Designing a minibinder against a Deinococcus GIY-YIG nuclease family protein

Target sequence: MTQKYKGFTPVMGIWIIRNHKNGKVLLGANEHVQGKLNAHQFQLKMGSHMVKALQQDWNAQSPEDFTFEVLDVLEPDPAKGEHYDYRDDLKDLEALWLEQLQPYEPVGYHRKRK

Starting binder, 63 residues: MYTDEEYIAMAEAIFAEMREAGISVLEYASTLPPEERRIFLRGLRARAKARGELDDDDEDLDQ

Here is the predicted structure of the unmutated complex.
Amino acid sequence: MTQKYKGFTPVMGIWIIRNHKNGKVLLGANEHVQGKLNAHQFQLKMGSHMVKALQQDWNAQSPEDFTFEVLDVLEPDPAKGEHYDYRDDLKDLEALWLEQLQPYEPVGYHRKRK
Amino acid sequence: MYTDEEYIAMAEAIFAEMREAGISVLEYASTLPPEERRIFLRGLRARAKARGELDDDDEDLDQ
Repeated sequence: MTQKYKGFTPVMGIWIIRNHKNGKVLLGANEHVQGKLNAHQFQLKMGSHMVKALQQDWNAQSPEDFTFEVLDVLEPDPAKGEHYDYRDDLKDLEALWLEQLQPYEPVGYHRKRK
Repeated sequence: MYTDEEYIAMAEAIFAEMREAGISVLEYASTLPPEERRIFLRGLRARAKARGELDDDDEDLDQ
């Protein structure tokens, strides 16, 4: 499928990076998931990704081991006005996927805080 | 209106039901009417924050 020009209709939702060699993932919510995935790829290629375990695996493996996917989409609610802030809905959705996948060290790239 | 502790307690009770039924949190959430789903997901968020599993949301939407 050929990518087409698009102006400014970002897709909100959950992005995911999968390392298919070890099964580890990193996920998060964003108002512009494809843009965020593109930024991740750029950061990894430049050696500047903030998640050091992911950067280390990227440096030691083939880029073909990794996928950059849209995991879930948050559709805008037409009953909400144009000024509705979806930030809380996105964090709620992120919590659902964190619970579902439990992607924390040592089996994933997320670290628990305390 | 519920406190964070009440949200967390409700989520824990639901996890017990899910374990007995053998269904995932994703499956369970998909069965809920919109308002009940919203309340449930808010409970998951409160629980995740209390467990250090979700970043504070005073900045951006991801790491």

The site centered on the target helix running through Arg87 to Gln100, where charged side chains (Asp88, Lys91, Asp92, Glu94, Glu99) surrounded hydrophobic ones (Ala95, Leu96, Trp97, Leu98). Nearby lay the target's Ala29, Asn30 and Lys36, and loops carrying Tyr104, Lys112 and Arg113. All structures and binding effects here were computed and, however believable, remain unmeasured predictions. Each variant was built on, and compared with, the best design so far, called the incumbent.

The first variant combined L41V, R51T and D62N, and predicted binding was greatly reduced. The binder's Leu41 had rested against target Asp92, its Arg51 had sat near the like-charged target Lys112, and its Asp62 had formed a salt bridge with target Lys36. The variant could not be placed reliably, and no single change could be blamed.

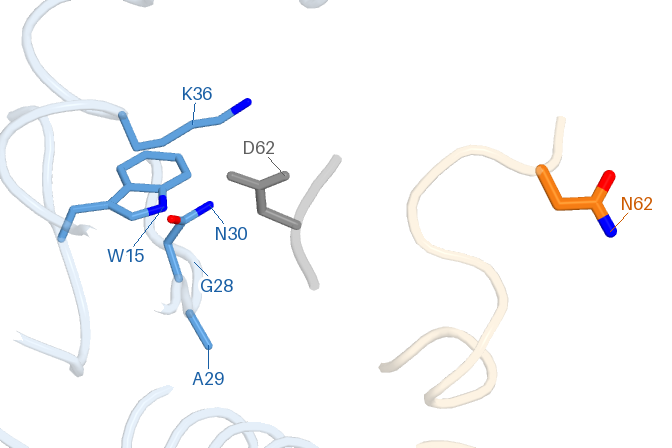
D62N overlaid on the earlier pose near target Asn30 and Lys36, with the old side chain gray, the new one orange and target residues blue. Each close-up shows one of several predicted models, with close polar atoms joined by dashes; only those that persist from model to model count as bonds in the text.

With R47N, the modelled interface deteriorated sharply. Arg47, in the binder's third helix, had formed a salt bridge with target Glu99, whereas the short, neutral asparagine found no lasting partner. Binder residue 54 also lost touch with target Leu98. Reach and positive charge probably both mattered here.

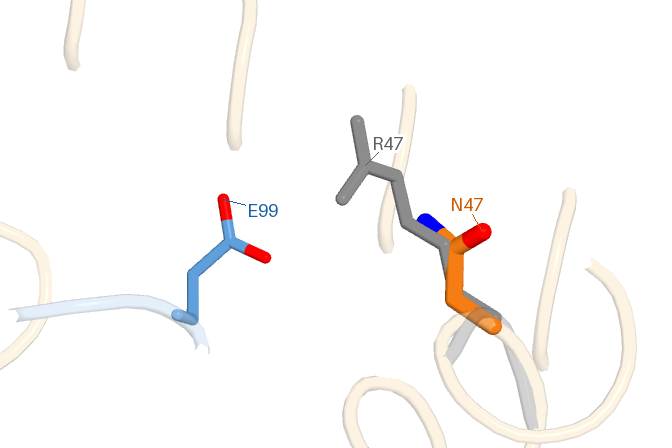
R47N beside target Glu99.

R42Q left predicted binding essentially unchanged, and the incumbent stayed. Glutamine only grazed target Asp92, giving up the arginine's salt bridge in the same helix. Other contacts came and went, including a new one between binder Leu41 and target Leu96, which may have offset the loss.

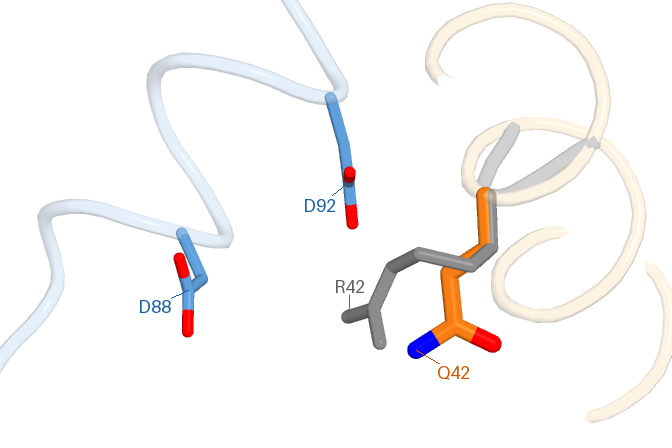
R42Q with target Asp88 and Asp92.

L54M with E59S was expected to enhance affinity, and became the incumbent. In the binder's tail loop, Met54 kept the leucine's contacts with target Lys91, Glu94 and Leu98 and added Ala95, perhaps because an unbranched chain settled more easily along the helix. Position 59 had no persistent contact before or after, but its contribution could not be separated.

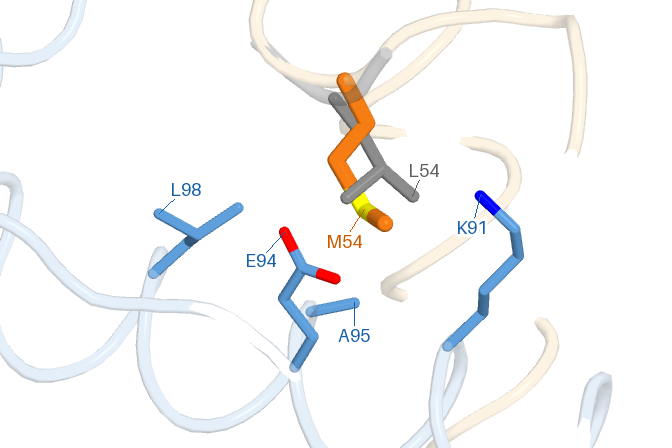
L54M among target Lys91, Glu94, Ala95 and Leu98.

F15M improved the modelled interface and was carried forward. Both phenylalanine and methionine, in the binder's first helix, lay against target Glu99, so the contacts did not explain the gain.

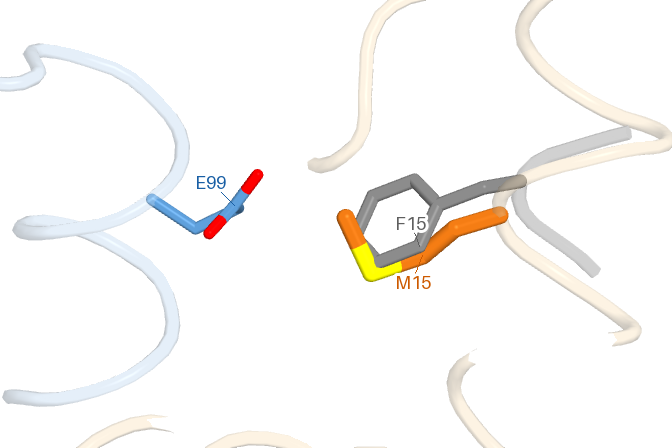
F15M next to target Glu99.

The variant carrying M15Y and M54Y was less likely to bind, by the model. Binder Tyr15 gained a hydrogen bond to target Glu99, and binder Tyr54 one to target Glu94, but the latter lost methionine's contacts with target Lys91 and Ala95. The added hydrogen bonds apparently did not make up for a poorer fit at one or both positions.

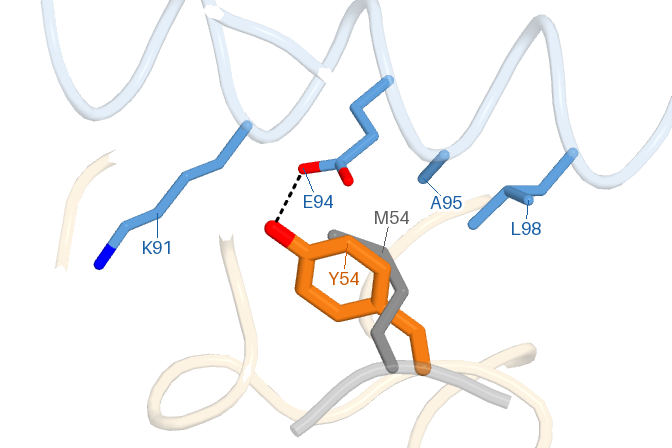
M54Y with target Lys91, Glu94, Ala95 and Leu98.

After S24T, predicted binding was about the same, so serine stayed. Either residue, in the loop before the binder's second helix, merely brushed target Gln100, and the extra methyl group seemed to offer nothing.

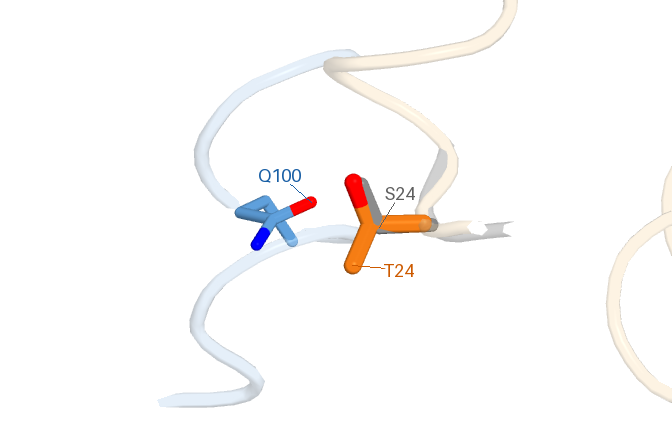
S24T near target Gln100.

R38K, R45Y and M54K together were expected to reduce affinity severely. Binder Arg38 had been marginal, but Arg45 had formed salt bridges with target Asp88 and Asp92, and Met54 had covered target Ala95 and Leu98. No dependable binding arrangement emerged. A bulky ring at 45, or a positive charge at 54 beside target Lys91, could have been responsible.

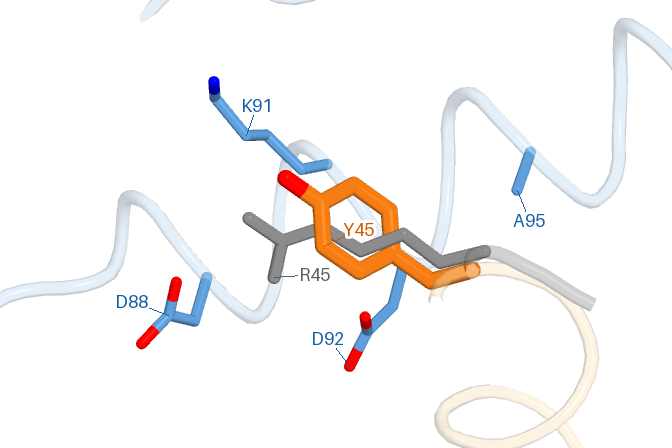
R45Y overlaid on the earlier pose, with target Asp88, Lys91, Asp92 and Ala95.

E53L with D58Y made little difference to predicted binding and was not kept. In the binder's tail, Leu53 still leaned on target Tyr104 and Lys112, shedding both the salt bridge to Lys112 and an unfavorable approach to Glu99. Binder Tyr58 replaced an aspartate near target Glu94, lay along target Arg87, Asp88 and Lys91, and hydrogen bonded to Asp88. Gains and losses may have cancelled.

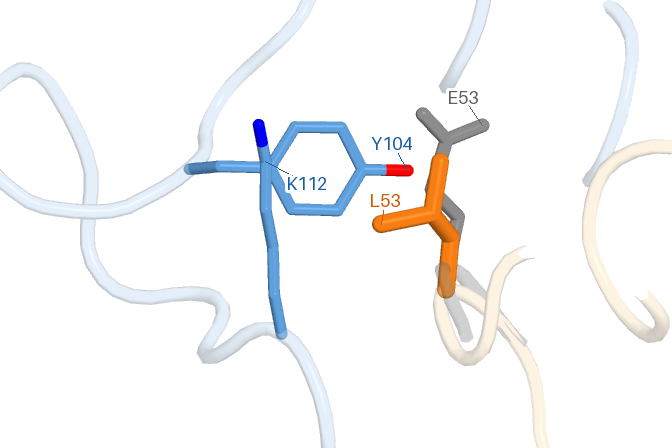
E53L against target Tyr104 and Lys112.

With I23V, L26V and R45N, the modelled interface improved, giving a new incumbent. Binder position 23 stayed clear of the target, and Val26 preserved the leucine's contacts with target Leu96, Trp97 and Gln100. Binder Asn45 exchanged salt bridges for a hydrogen bond to target Asp92 and no longer put a positive charge beside target Lys91. Binder Ser24 and the backbone of Val25 also gained hydrogen bonds to target Gln100. Smaller side chains may have allowed closer seating, though the credit belonged to the set.

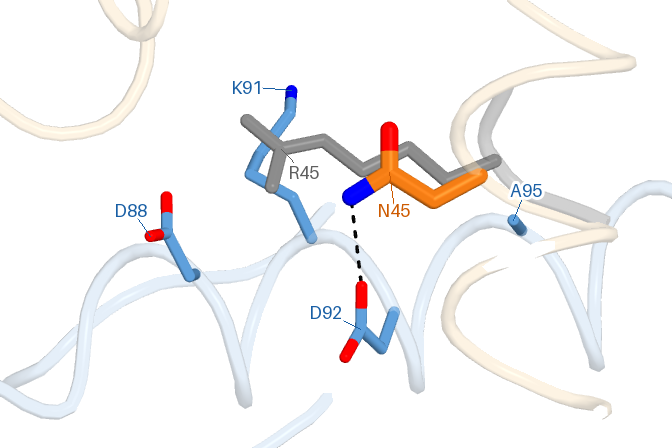
R45N with target Asp88, Lys91, Asp92 and Ala95.

E53I reduced predicted binding. Isoleucine kept contact with target Tyr104 but lost the backbone hydrogen bond to it, along with all contact with target Lys112. Leucine had still reached Lys112, so shape may have mattered as well as charge, although that earlier variant also carried D58Y.

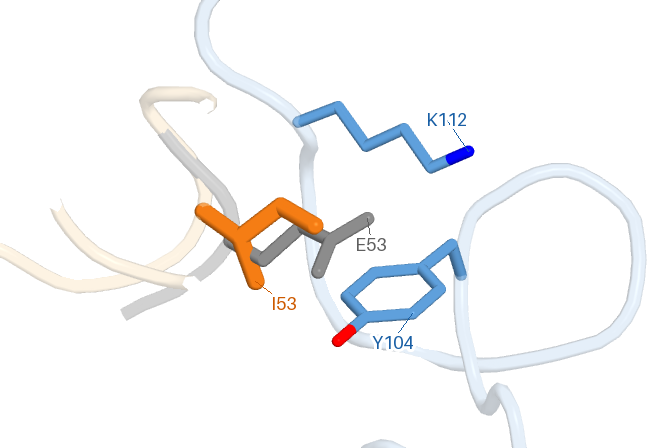
E53I with target Tyr104 and Lys112.

A29W plus L61W made the binder far less likely to bind, by the model. Binder Ala29 had just skimmed target Leu96, while binder Leu61 had nestled against target Ala29, Arg87 and Lys91. The variant had no credible placement, perhaps because one or both tryptophans lacked room.

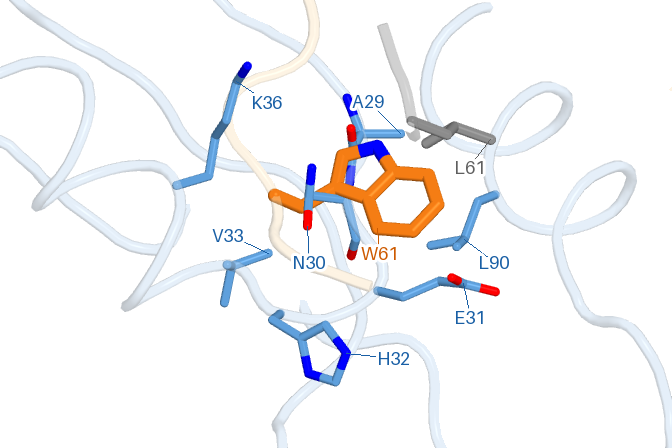
L61W overlaid on the earlier pose, near target Ala29, Asn30, Lys36 and Leu90.

Predicted binding fell steeply with V25W and D62L. Val25, in the binder's second helix, had fitted against target Leu96, Glu99 and Gln100, and binder Asp62 had by then paired with target Arg87. Neither replacement held a contact, the binder moved, and hydrogen bonds to target Gln100 disappeared. Excess bulk at 25 was a plausible cause, though not isolated.

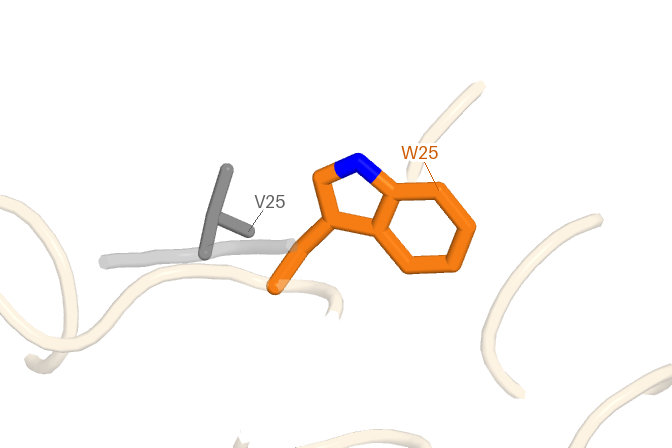
V25W with the old binder overlaid on the new pose, where no target residue was close enough to draw.

L44M was expected to reduce affinity greatly. Leu44, in the binder's third helix, had met target Leu96, but methionine failed to hold the target. The binder shifted, and its Arg42 lost the salt bridge to target Asp92. Leucine's branched shape seemed to matter beyond hydrophobicity alone.

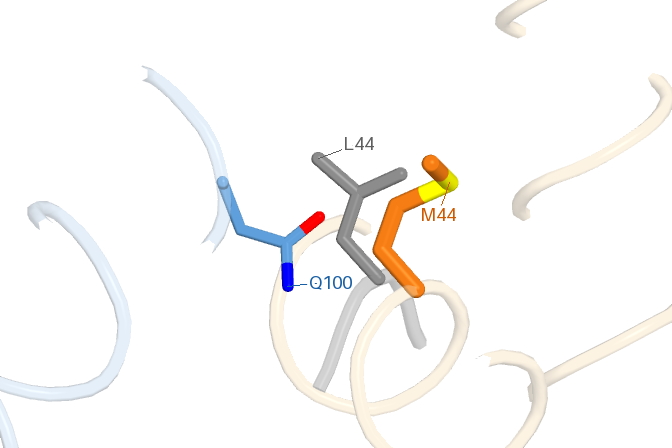
L44M near target Gln100, with the old binder overlaid on the new pose.

The modelled interface deteriorated badly with N45M. Methionine contacted target Ala95 and Leu96 instead of Lys91 and Asp92, and binder Ser24 lost its hydrogen bond to target Gln100. Arginine and asparagine had both made polar bonds to target Asp92, suggesting that this position needed a hydrogen bond donor that fitted there.

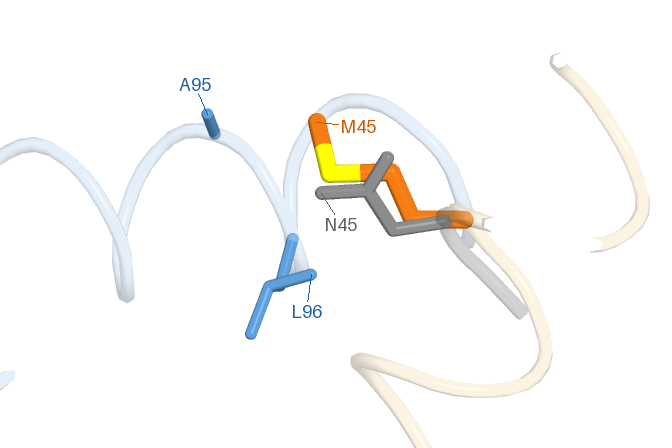
N45M by target Ala95 and Leu96, with the old binder overlaid on the new pose.

L41F with M54Y left predicted binding much reduced. Binder Leu41 had spanned target Asp92 and Leu96, and Met54 had lain along the same target helix. With rings at both positions, the model found no trustworthy arrangement. Tyr54 had already appeared in a losing variant, but was never tested alone.

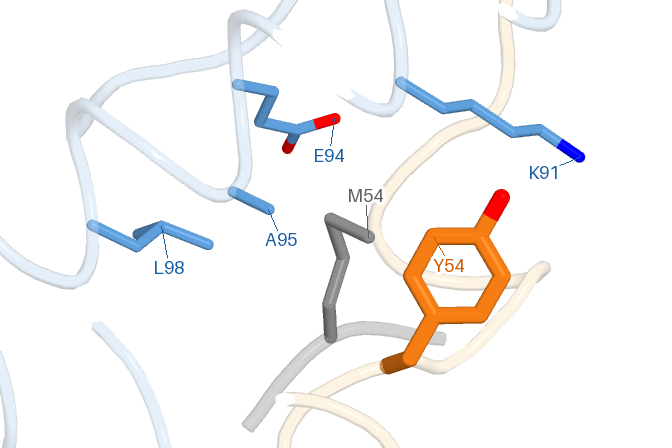
M54Y near target Lys91, Glu94, Ala95 and Leu98.

For V26Y, predicted binding was roughly unchanged, and valine was retained. Tyrosine kept the contacts with target Leu96, Trp97 and Gln100, including the backbone hydrogen bond to Gln100. This position in the binder's second helix appeared to tolerate very different sizes.

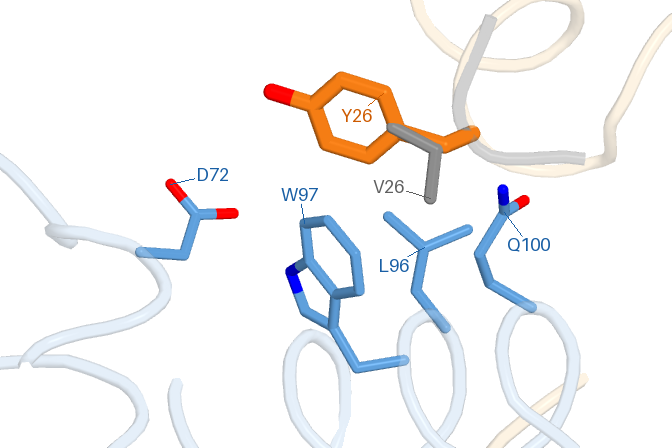
V26Y with target Asp72, Leu96, Trp97 and Gln100.

The pair L41I and D62I was far less likely to bind, by the model. Binder Ile41 still touched target Asp92 and Leu96 and added Leu93, but binder Ile62 gave up the salt bridge to target Arg87 and met target Val51 instead. The binder was repositioned, and its Met15 and Val25 left target Glu99. The new contacts apparently reflected a poorer placement.

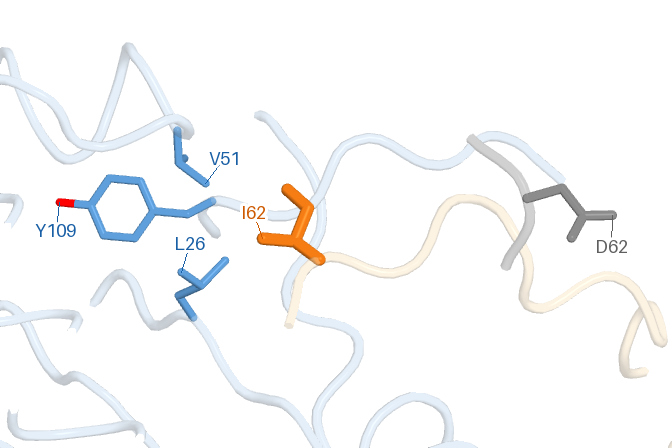
D62I near target Leu26, Val51 and Tyr109, with the old binder overlaid on the new pose.

R42P with G52H greatly reduced predicted binding. Binder Arg42 had paired with target Asp92, and binder Gly52 had shared a backbone hydrogen bond with target Arg113. The variant could not be positioned with confidence. Since glutamine had been tolerated at 42, lost charge seemed less likely as a cause than proline disrupting the helix or histidine restricting the loop.

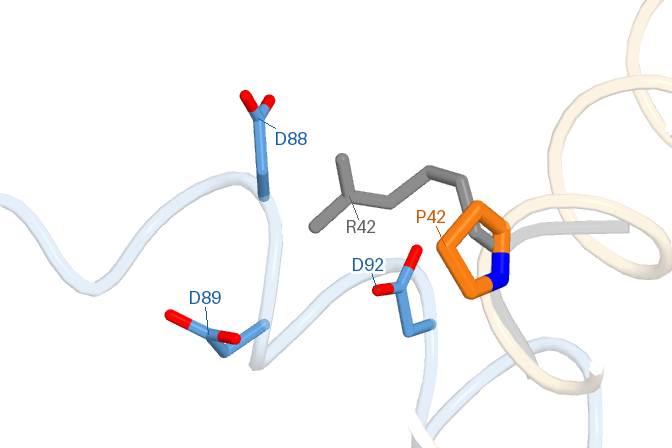
R42P overlaid on the earlier pose, with target Asp88, Asp89 and Asp92.

The best design carried F15M, I23V, L26V, R45N, L54M and E59S. Its interface was modelled with confidence, and its predicted binding was far better than that of the starting binder.

Final sequence: MYTDEEYIAMAEAIMAEMREAGVSVVEYASTLPPEERRIFLRGLNARAKARGEMDDDDSDLDQ

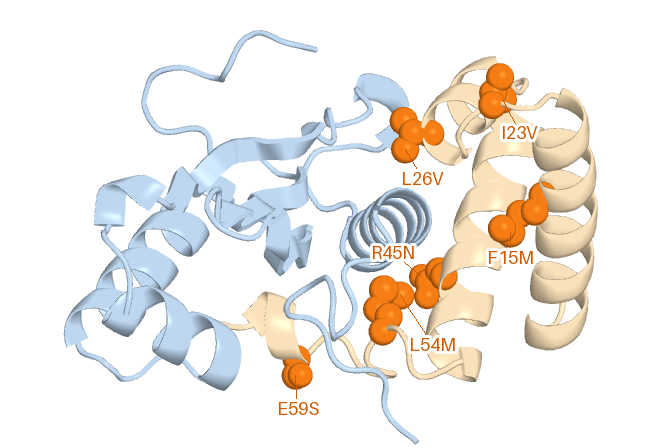
The final complex, with the target pale blue, the binder pale orange and side chains that differ from the start as orange spheres.

The predictions favored a compact hydrophobic patch around target Leu96, built from binder Val25, Val26, Leu41 and Leu44, with hydrogen bonds from binder positions 24 to 26 to target Gln100. They favored binder Arg47 paired with target Glu99, methionine at 15, and a polar partner for target Asp92 at 45, where asparagine served in the best design. In the binder's tail, they favored Met54 over target Ala95 and Leu98, with Gly52 and Glu53 holding the target's Arg113, Tyr104 and Lys112.

Binder positions 24, 26 and 42 accepted the single replacements tried, without predicted gain. The changes to avoid, by the model, were asparagine at 47, methionine at 44 or 45, and isoleucine at 53. Large rings at 25, 29, 41, 45, 54 or 61, proline at 42 and loss of Asp62 were also disfavored, though only in combination with other changes.